# Fitting a minibinder to a Sphingomonas DUF4177 protein

The target, a DUF4177 domain-containing protein from Sphingomonas, or possibly one domain of it: MIRWEYKVASFAANAAKPDWDNQELKGCNLEEGLRELGYKGWELVSAGPVNIASKTESTVLIFKRPRN

The starting minibinder, 92 residues long: SKKKLKKVEKFAKKLAKRIADVIKEDEEDDEEEFEIDVAIKYKNEAYLFTRDSDGKEKFSKISLKEFEKYKNNKNFKPDSVVLRIEMAIDID

The two are predicted to dock like this:
């Protein structure tokens, strides 16, 4: 049975300068960030907004990869 | 303020629920038990939301030193998911 580990990332798509909230992905656009995580074996399994405040909205991304 | 605490707790609950739903969708058997820990840093304060395998939820303020342990710790406990989120929450 495969054991999974999970990672959460957040991308501020609606900001004046869209960027990742995760320090390790700062400076990447959305595609570049997804590619970086893919190189490390992360599979995207969920993406969608999480409302924190009426004017602040981020796309929250959930990834999984085999733990081994 | 109590409004800020409630907003941070509400966000943590929504995130934990989404993660739980994702794990359930990936699993063919929903009898597996897991624990979800969400550490949040907001405006130089840190918080921990936990949901244990029985569905019992806790939300508390933690020190920034404790938050840094979550930031740098890979938690691979059986039946648990530990998440670390650092974010800015714009609360008026």
């Amino acid at each position: 049975m495969i054991r999974w580990e999970y990672k959460v990332a957040s991308f501020a798509a609606n900001a004046a300068k869209p960027d990742w909230d995760n320090q390790e992905l700062k400076g990447c656009n959305l595609e570049e960030g997804l590619r970086e995580l893919g190189y490390k074996g992360w599979e995207l399994v969920s993406a969608g907004p999480v409302n924190i405040a009426s004017k602040t909205e981020s796309t929250v991304l959930i990834f999984k990869r085999p733990r081994n | 303020s109590k409004k800020k605490l409630k907003k941070v707790e509400k966000f943590a609950k929504k995130l934990a629920k989404r993660i739980a739903d994702v794990i359930k969708e990936d699993e063919e058997d929903d009898e597996e038990e897991f624990e979800i820990d969400v550490a949040i840093k907001y405006k130089n304060e840190a918080y921990l939301f936990t949901r244990d395998s029985d569905g019992k939820e806790k939300f508390s303020k933690i020190s920034l030193k404790e938050f840094e342990k979550y930031k740098n710790n890979k938690n691979f406990k059986p039946d648990s998911v530990v998440l670390r989120i650092e974010m800015a929450i714009d609360i008026d």

The site centres on the target's beta strands, where Tyr6, Val8, Val60 and Ile62 offer a hydrophobic surface, and extends to a loop carrying Val50 and Ile52. The binder lays its first helix across this surface, with its fourth strand also making contact.

Every structure and change in binding here is a computational prediction, unconfirmed by measurement. Each candidate is compared with the parent sequence, the best design up to that point. Edits always refer to the binder.

## The first helix against the target's strands

Consider p.Ile19Trp with p.Asp90Gln. Does the pair raise, lower, or preserve binding?

Result: It lowers predicted binding, so the parent sequence stays. Ile19, in the first helix, rests on target Val8. Tryptophan spreads over target Tyr6, Val8 and Ile62, but the pose shifts, perhaps to accommodate its bulk. On the fourth strand, Asp90 has no steady partner, and glutamine only grazes target Ser10 and Asp21.

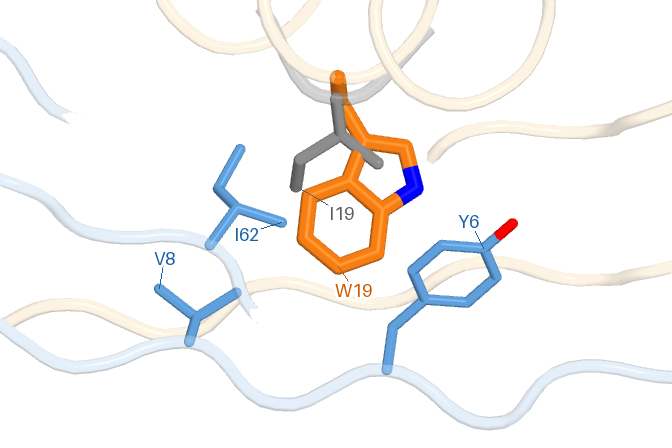
The p.Ile19Trp edit near target Tyr6, Val8 and Ile62, with the old side chain gray, the new one orange and target residues blue. Each close-up shows one of several predicted models, with close polar atoms joined by dashes; the text follows the consensus of the predictions, so the two can differ.

Do p.Lys14Tyr and p.Ile19Tyr push affinity up or down?

Result: Far down, by prediction, and both are dropped. In the parent sequence, Lys14 brushes target Asn51 and Ile19 meets target Val8. The variant cannot be placed reliably, so its contacts are unknown. An aromatic ring may again be too large at position 19, though Tyr14 could also be responsible.

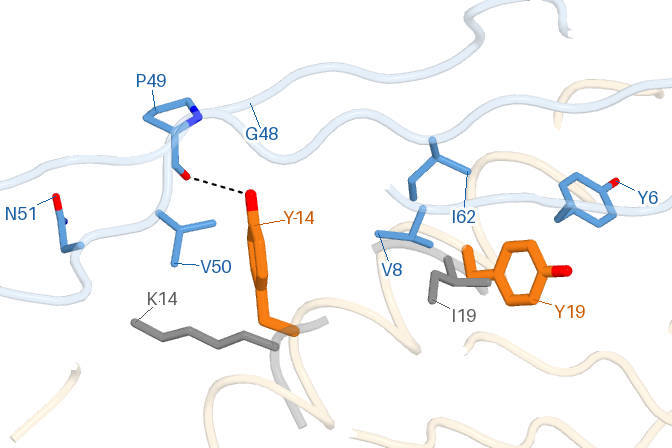
The p.Ile19Tyr and p.Lys14Tyr edits, with target Tyr6, Val8, Asn51 and Ile62.

Might a candidate with p.Val22Ile and p.Phe76Lys be expected to bind more poorly?

Result: No; binding should be similar, and the parent sequence stands. Val22 lies against target Ser46 and Ile62, while the longer isoleucine meets target Tyr6, Val45 and Ile62 in a shifted pose. Lys76 gives up the loop phenylalanine's packing on target Glu5 and Arg67. Extra packing along the helix may offset that loss.

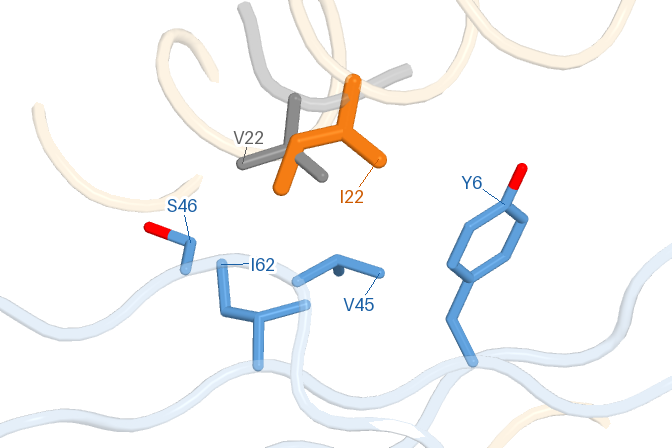
The p.Val22Ile edit among target Tyr6, Val45, Ser46 and Ile62.

Do p.Ile23Arg and p.Pro78Ile strengthen the binder's hold?

Result: No, predicted binding gets weaker, and neither is kept. Arg23 leans on target Tyr6 as isoleucine does, but brings a charge to a largely nonpolar patch. In the loop, Ile78 loses proline's faint contact with target Arg67. The pose moves, and binder Val22 leaves target Ile62 for Tyr6.

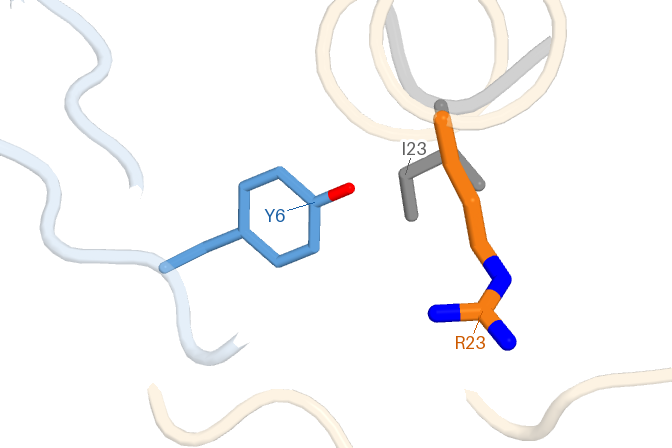
The p.Ile23Arg edit beside target Tyr6.

What do p.Arg18Glu and p.Val22Thr do to binding?

Result: They are predicted to weaken it and are discarded. Arg18 hydrogen-bonds to the target backbone at Gly48, Pro49 and Val60, while Val22 covers target Ser46 and Ile62. No dependable pose emerges for the variant. Glutamate cannot donate arginine's hydrogen bonds, and threonine makes a packing position more polar; either could matter.

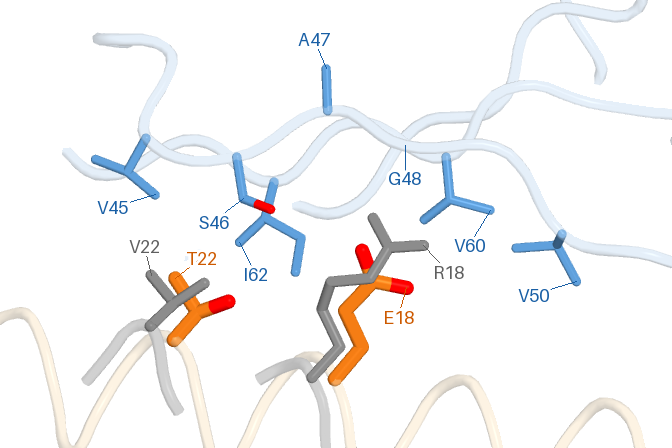
The p.Arg18Glu and p.Val22Thr edits, with target Ser46, Gly48, Val60 and Ile62.

## Around the target's Ile52 loop and the neighbouring strands

Consider p.Phe11Glu with p.Glu27Asn. Does binding rise, fall, or hold?

Result: It is predicted to rise, and this becomes the parent sequence. Phe11, in the first helix, packs against target Val50 and Ile52. Glutamate instead lies against target Asn51 and hydrogen-bonds to its backbone, which may suit a loop with exposed polar groups. Position 27 has no steady contact before or after. The pose also shifts, bringing binder Asp26 onto target Trp4, and Val22 and Phe76 onto target Tyr6.

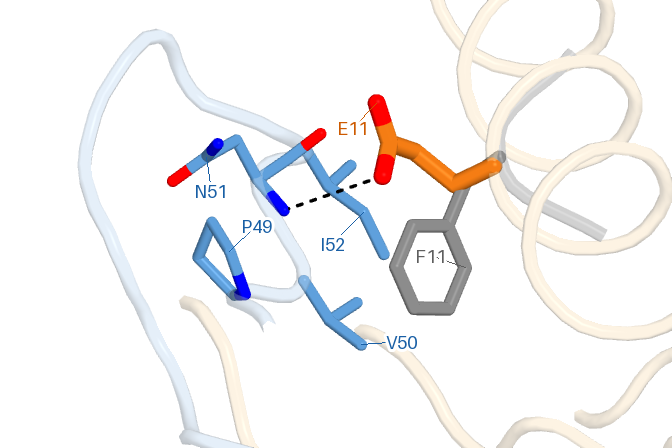
The p.Phe11Glu edit near target Val50, Asn51 and Ile52, with the old binder laid onto the new pose.

Which way would you expect p.Ile23Val and p.Ile91Val to move affinity?

Result: Down, in the prediction, so both isoleucines stay. Val23 still touches target Tyr6, but near the binder's C-terminus, Val91 loses isoleucine's contact with target Glu57. Each edit removes a carbon, plausibly loosening the fit.

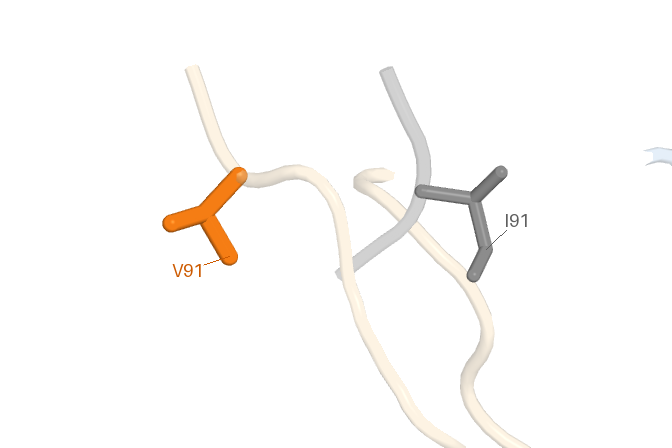
The p.Ile91Val edit, with the old binder laid onto the new pose and no target residue close enough to draw.

Should we expect poorer binding from p.Lys14Arg, p.Asp30Ser and p.Met87Val together?

Result: No; the candidate should bind better, and all three carry forward. Lys14 has no steady partner, whereas arginine's guanidinium hydrogen-bonds to the backbone of target Pro49. On the fourth strand, Met87 touches target Val50, while valine, a good strand former, settles on target Val8. Loop position 30 goes from no steady contact to grazing target Met1. The credit cannot be divided among them.

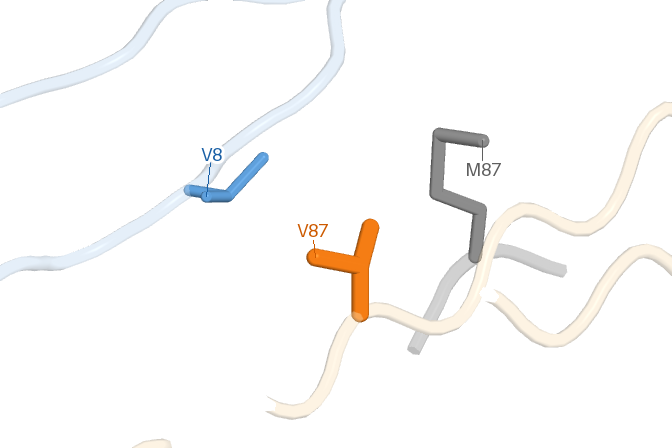
The p.Met87Val edit beside target Val8, with the old binder laid onto the new pose.

Do p.Lys7Ile and p.Ile19Asp tighten the binder's grip?

Result: No, predicted binding gets much weaker, and the parent sequence remains. In its first helix, Lys7 packs against target Ile52 and Ile19 against target Ile62. The variant has no trustworthy pose. Burying aspartate's charge against a hydrophobic surface is a likely cost, although the edits are not tested separately.

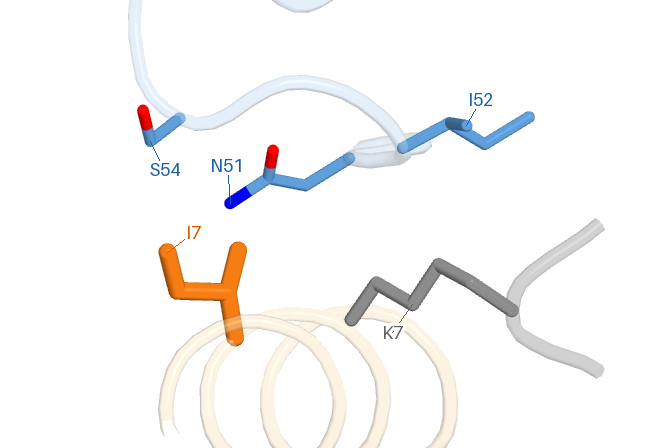
The p.Lys7Ile edit near target Asn51, Ile52 and Ser54, with the variant laid onto the earlier design's pose.

What happens to binding with p.Tyr42Arg and p.Ile89Asn?

Result: Predicted binding weakens sharply, and both are rejected. Tyr42, on the first strand, covers target Ile52 and Ala53, which arginine hardly reaches. Asn89 loses isoleucine's light contacts, including target Val50 and Val60. The pose shifts, breaking the salt bridge from binder Glu32 to target Arg67 and pulling Val87 off target Val8. Polar replacements seem ill suited to these hydrophobic neighbours.

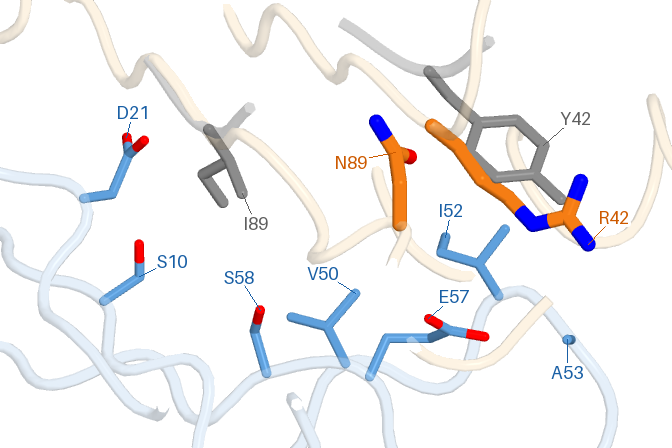
The p.Tyr42Arg and p.Ile89Asn edits, with target Val50, Ile52, Ala53 and Ser58.

## The charged rim and the patch around target Tyr6

Take p.Leu15Ile with p.Asn75Asp. Do they raise, lower, or preserve binding?

Result: They raise predicted binding and join the parent sequence. In the first helix, Leu15 touches target Val60, and isoleucine reaches target Val50 too. Loop residue Asn75 only skims target Tyr6, Lys7 and Val8, whereas aspartate forms salt bridges with target Lys7 and Arg65. Fuller packing and complementary charge could both contribute.

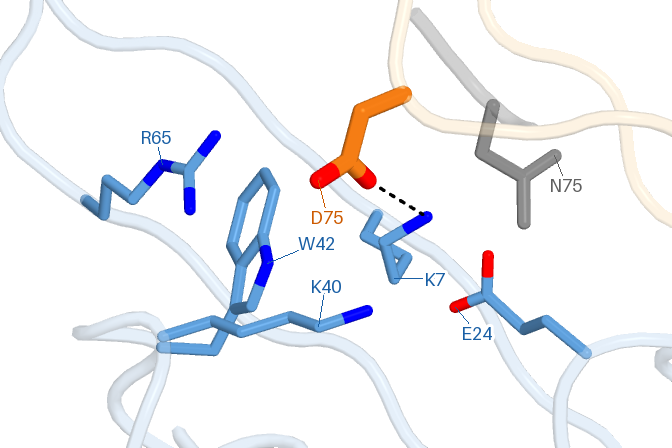
The p.Asn75Asp edit near target Lys7 and Arg65, with the old binder laid onto the new pose.

What is your guess for p.Glu35Ile with p.Glu86Ser: affinity up or down?

Result: Up, as computed, giving a new parent sequence. Direct contacts do not explain it: position 35 has no steady partner, and position 86 merely brushes target Val8, before and after. These strand edits may act through the binder's fold or charge. Elsewhere, binder Asn73 gains a hydrogen bond to target Asn22, and Pro78 a backbone one to target Arg3.

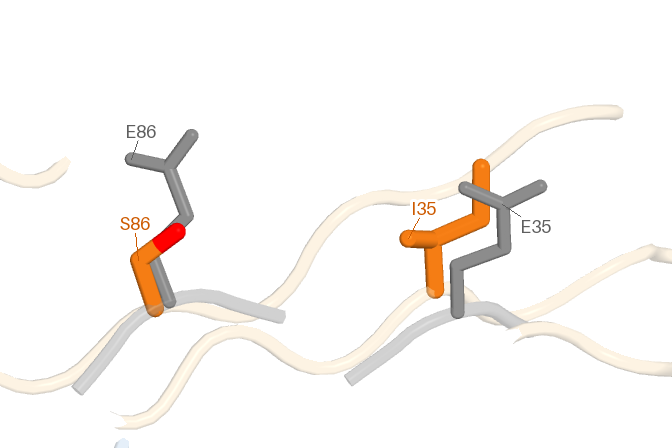
The p.Glu86Ser and p.Glu35Ile edits, with no target residue close enough to draw.

Might p.Ile19Thr, p.Asp26Glu and p.Lys71Glu make a poorer binder?

Result: Yes, poorer binding is expected, and none is adopted. Thr19 keeps target Ile62 but loses Val8. Glu26 retains aspartate's salt bridge to target Lys64, yet loses the packing on target Trp4 and the hydrogen bond to target Tyr6, suggesting that length matters alongside charge. Position 71, in the second helix, keeps its backbone hydrogen bond with target Gln23.

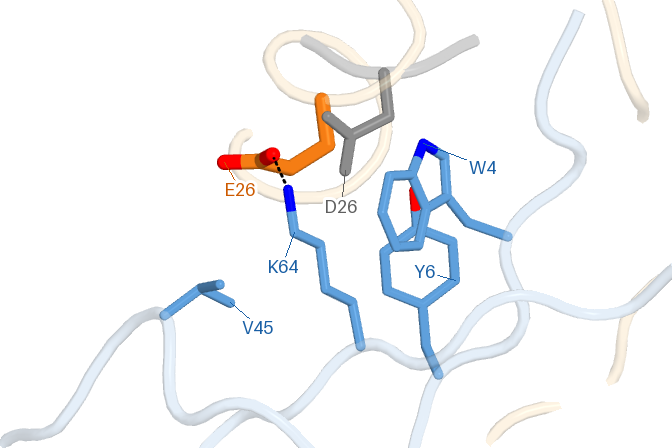
The p.Asp26Glu edit among target Trp4, Tyr6, Val45 and Lys64.

Do p.Phe34Tyr and p.Ser86Ile strengthen the hold on the target?

Result: No, predicted binding stays roughly where it is, as does the parent sequence. On the first strand, Tyr34 loses phenylalanine's packing on target Tyr6, while Ile86 grazes target Val8 just as serine does. New contacts, such as binder Lys7 on target Ile52, may compensate.

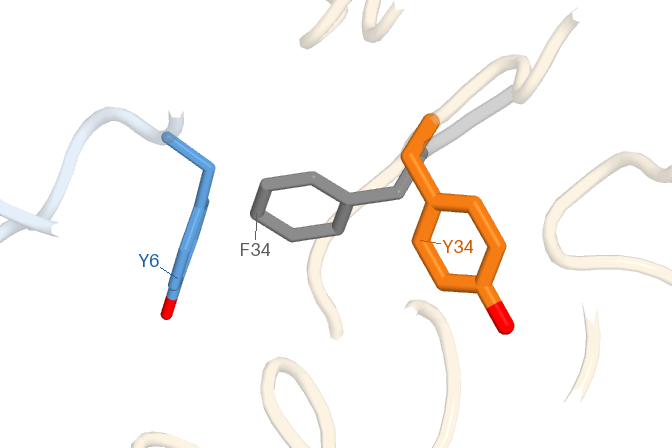
The p.Phe34Tyr edit near target Tyr6.

## The fourth strand and nearby loops

What do p.Asn27Gln and p.Ile89Leu do to binding?

Result: They weaken it in the prediction and are set aside. In the current parent sequence, Asn27 hydrogen-bonds to target Tyr6; the longer glutamine does not. Ile89 spans target Val50 and Val60, whereas leucine keeps only Val60. Even conservative edits can apparently spoil a close fit.

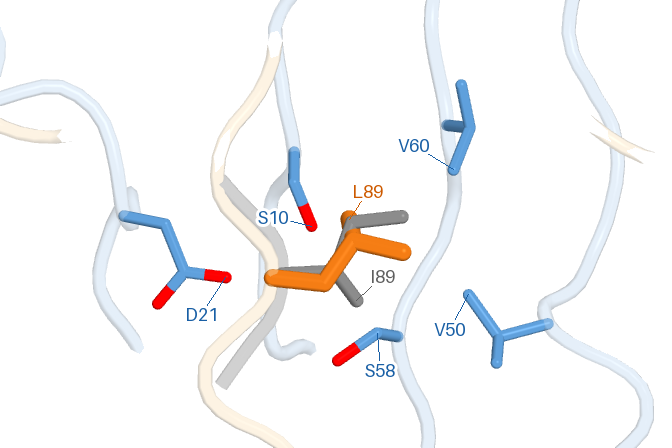
The p.Ile89Leu edit near target Val50, Ser58 and Val60.

Consider p.Val87Ile with p.Ile91Asp. Is binding raised, lowered, or preserved?

Result: Greatly lowered, by prediction, so neither is kept. Ile87 meets target Val8 and Ala9 just as valine does. Asp91 trades isoleucine's packing on target Ile52 for a hydrogen bond to the backbone of target Ala53. Lost hydrophobic cover is a plausible cause, though crowding at position 87 cannot be excluded.

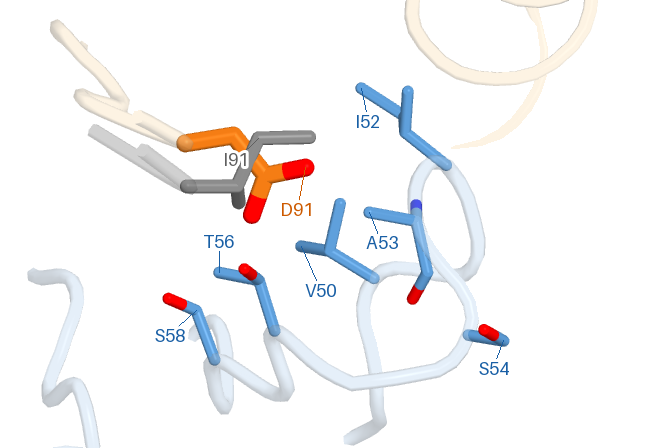
The p.Ile91Asp edit near target Val50, Ile52 and Ala53.

## What this target wants from a binder

The best design is the candidate that adds p.Glu35Ile and p.Glu86Ser. It also carries p.Phe11Glu, p.Lys14Arg, p.Leu15Ile, p.Glu27Asn, p.Asp30Ser, p.Asn75Asp and p.Met87Val. It is predicted to bind far better than the start, with a confidently modelled interface.

Its sequence: SKKKLKKVEKEAKRIAKRIADVIKEDNEDSEEEFIIDVAIKYKNEAYLFTRDSDGKEKFSKISLKEFEKYKNNKDFKPDSVVLRISVAIDID

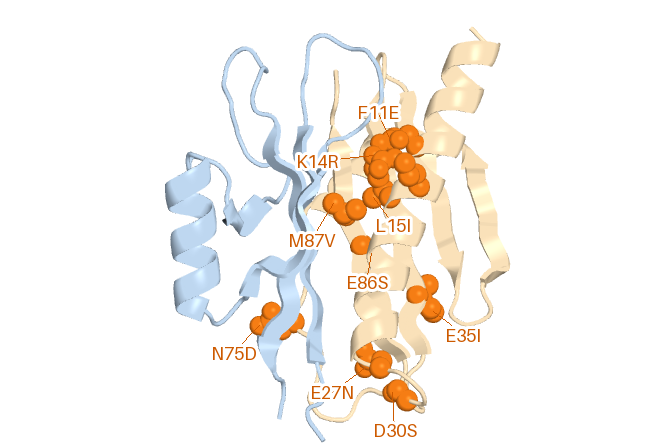
The final complex, with the target pale blue, the binder pale orange and side chains that differ from the start as orange spheres.

The predictions favor medium-sized aliphatic side chains over the target's hydrophobic surface. Binder Ile15, Ile19, Val22, Ile23, Val87 and Ile89 together cover target Tyr6, Val8, Val50, Val60 and Ile62, while Tyr42 and Ile91 cover target Ile52.

Around that core, they favor polar groups with the right reach. Binder Glu11, Arg14 and Arg18 hydrogen-bond to the target backbone, and the short Asp26 and Asn27 to target Tyr6. Acidic Asp26, Glu32 and Asp75 pair with target Lys64, Arg67 and Arg65, respectively.

The predictions argue against aromatic or polar residues at binder position 19, an acid at 18, arginine at 23 or 42, longer side chains at 26 and 27, and replacing isoleucine at 89 or 91. Because every candidate combines edits, these preferences are inferences rather than isolated effects.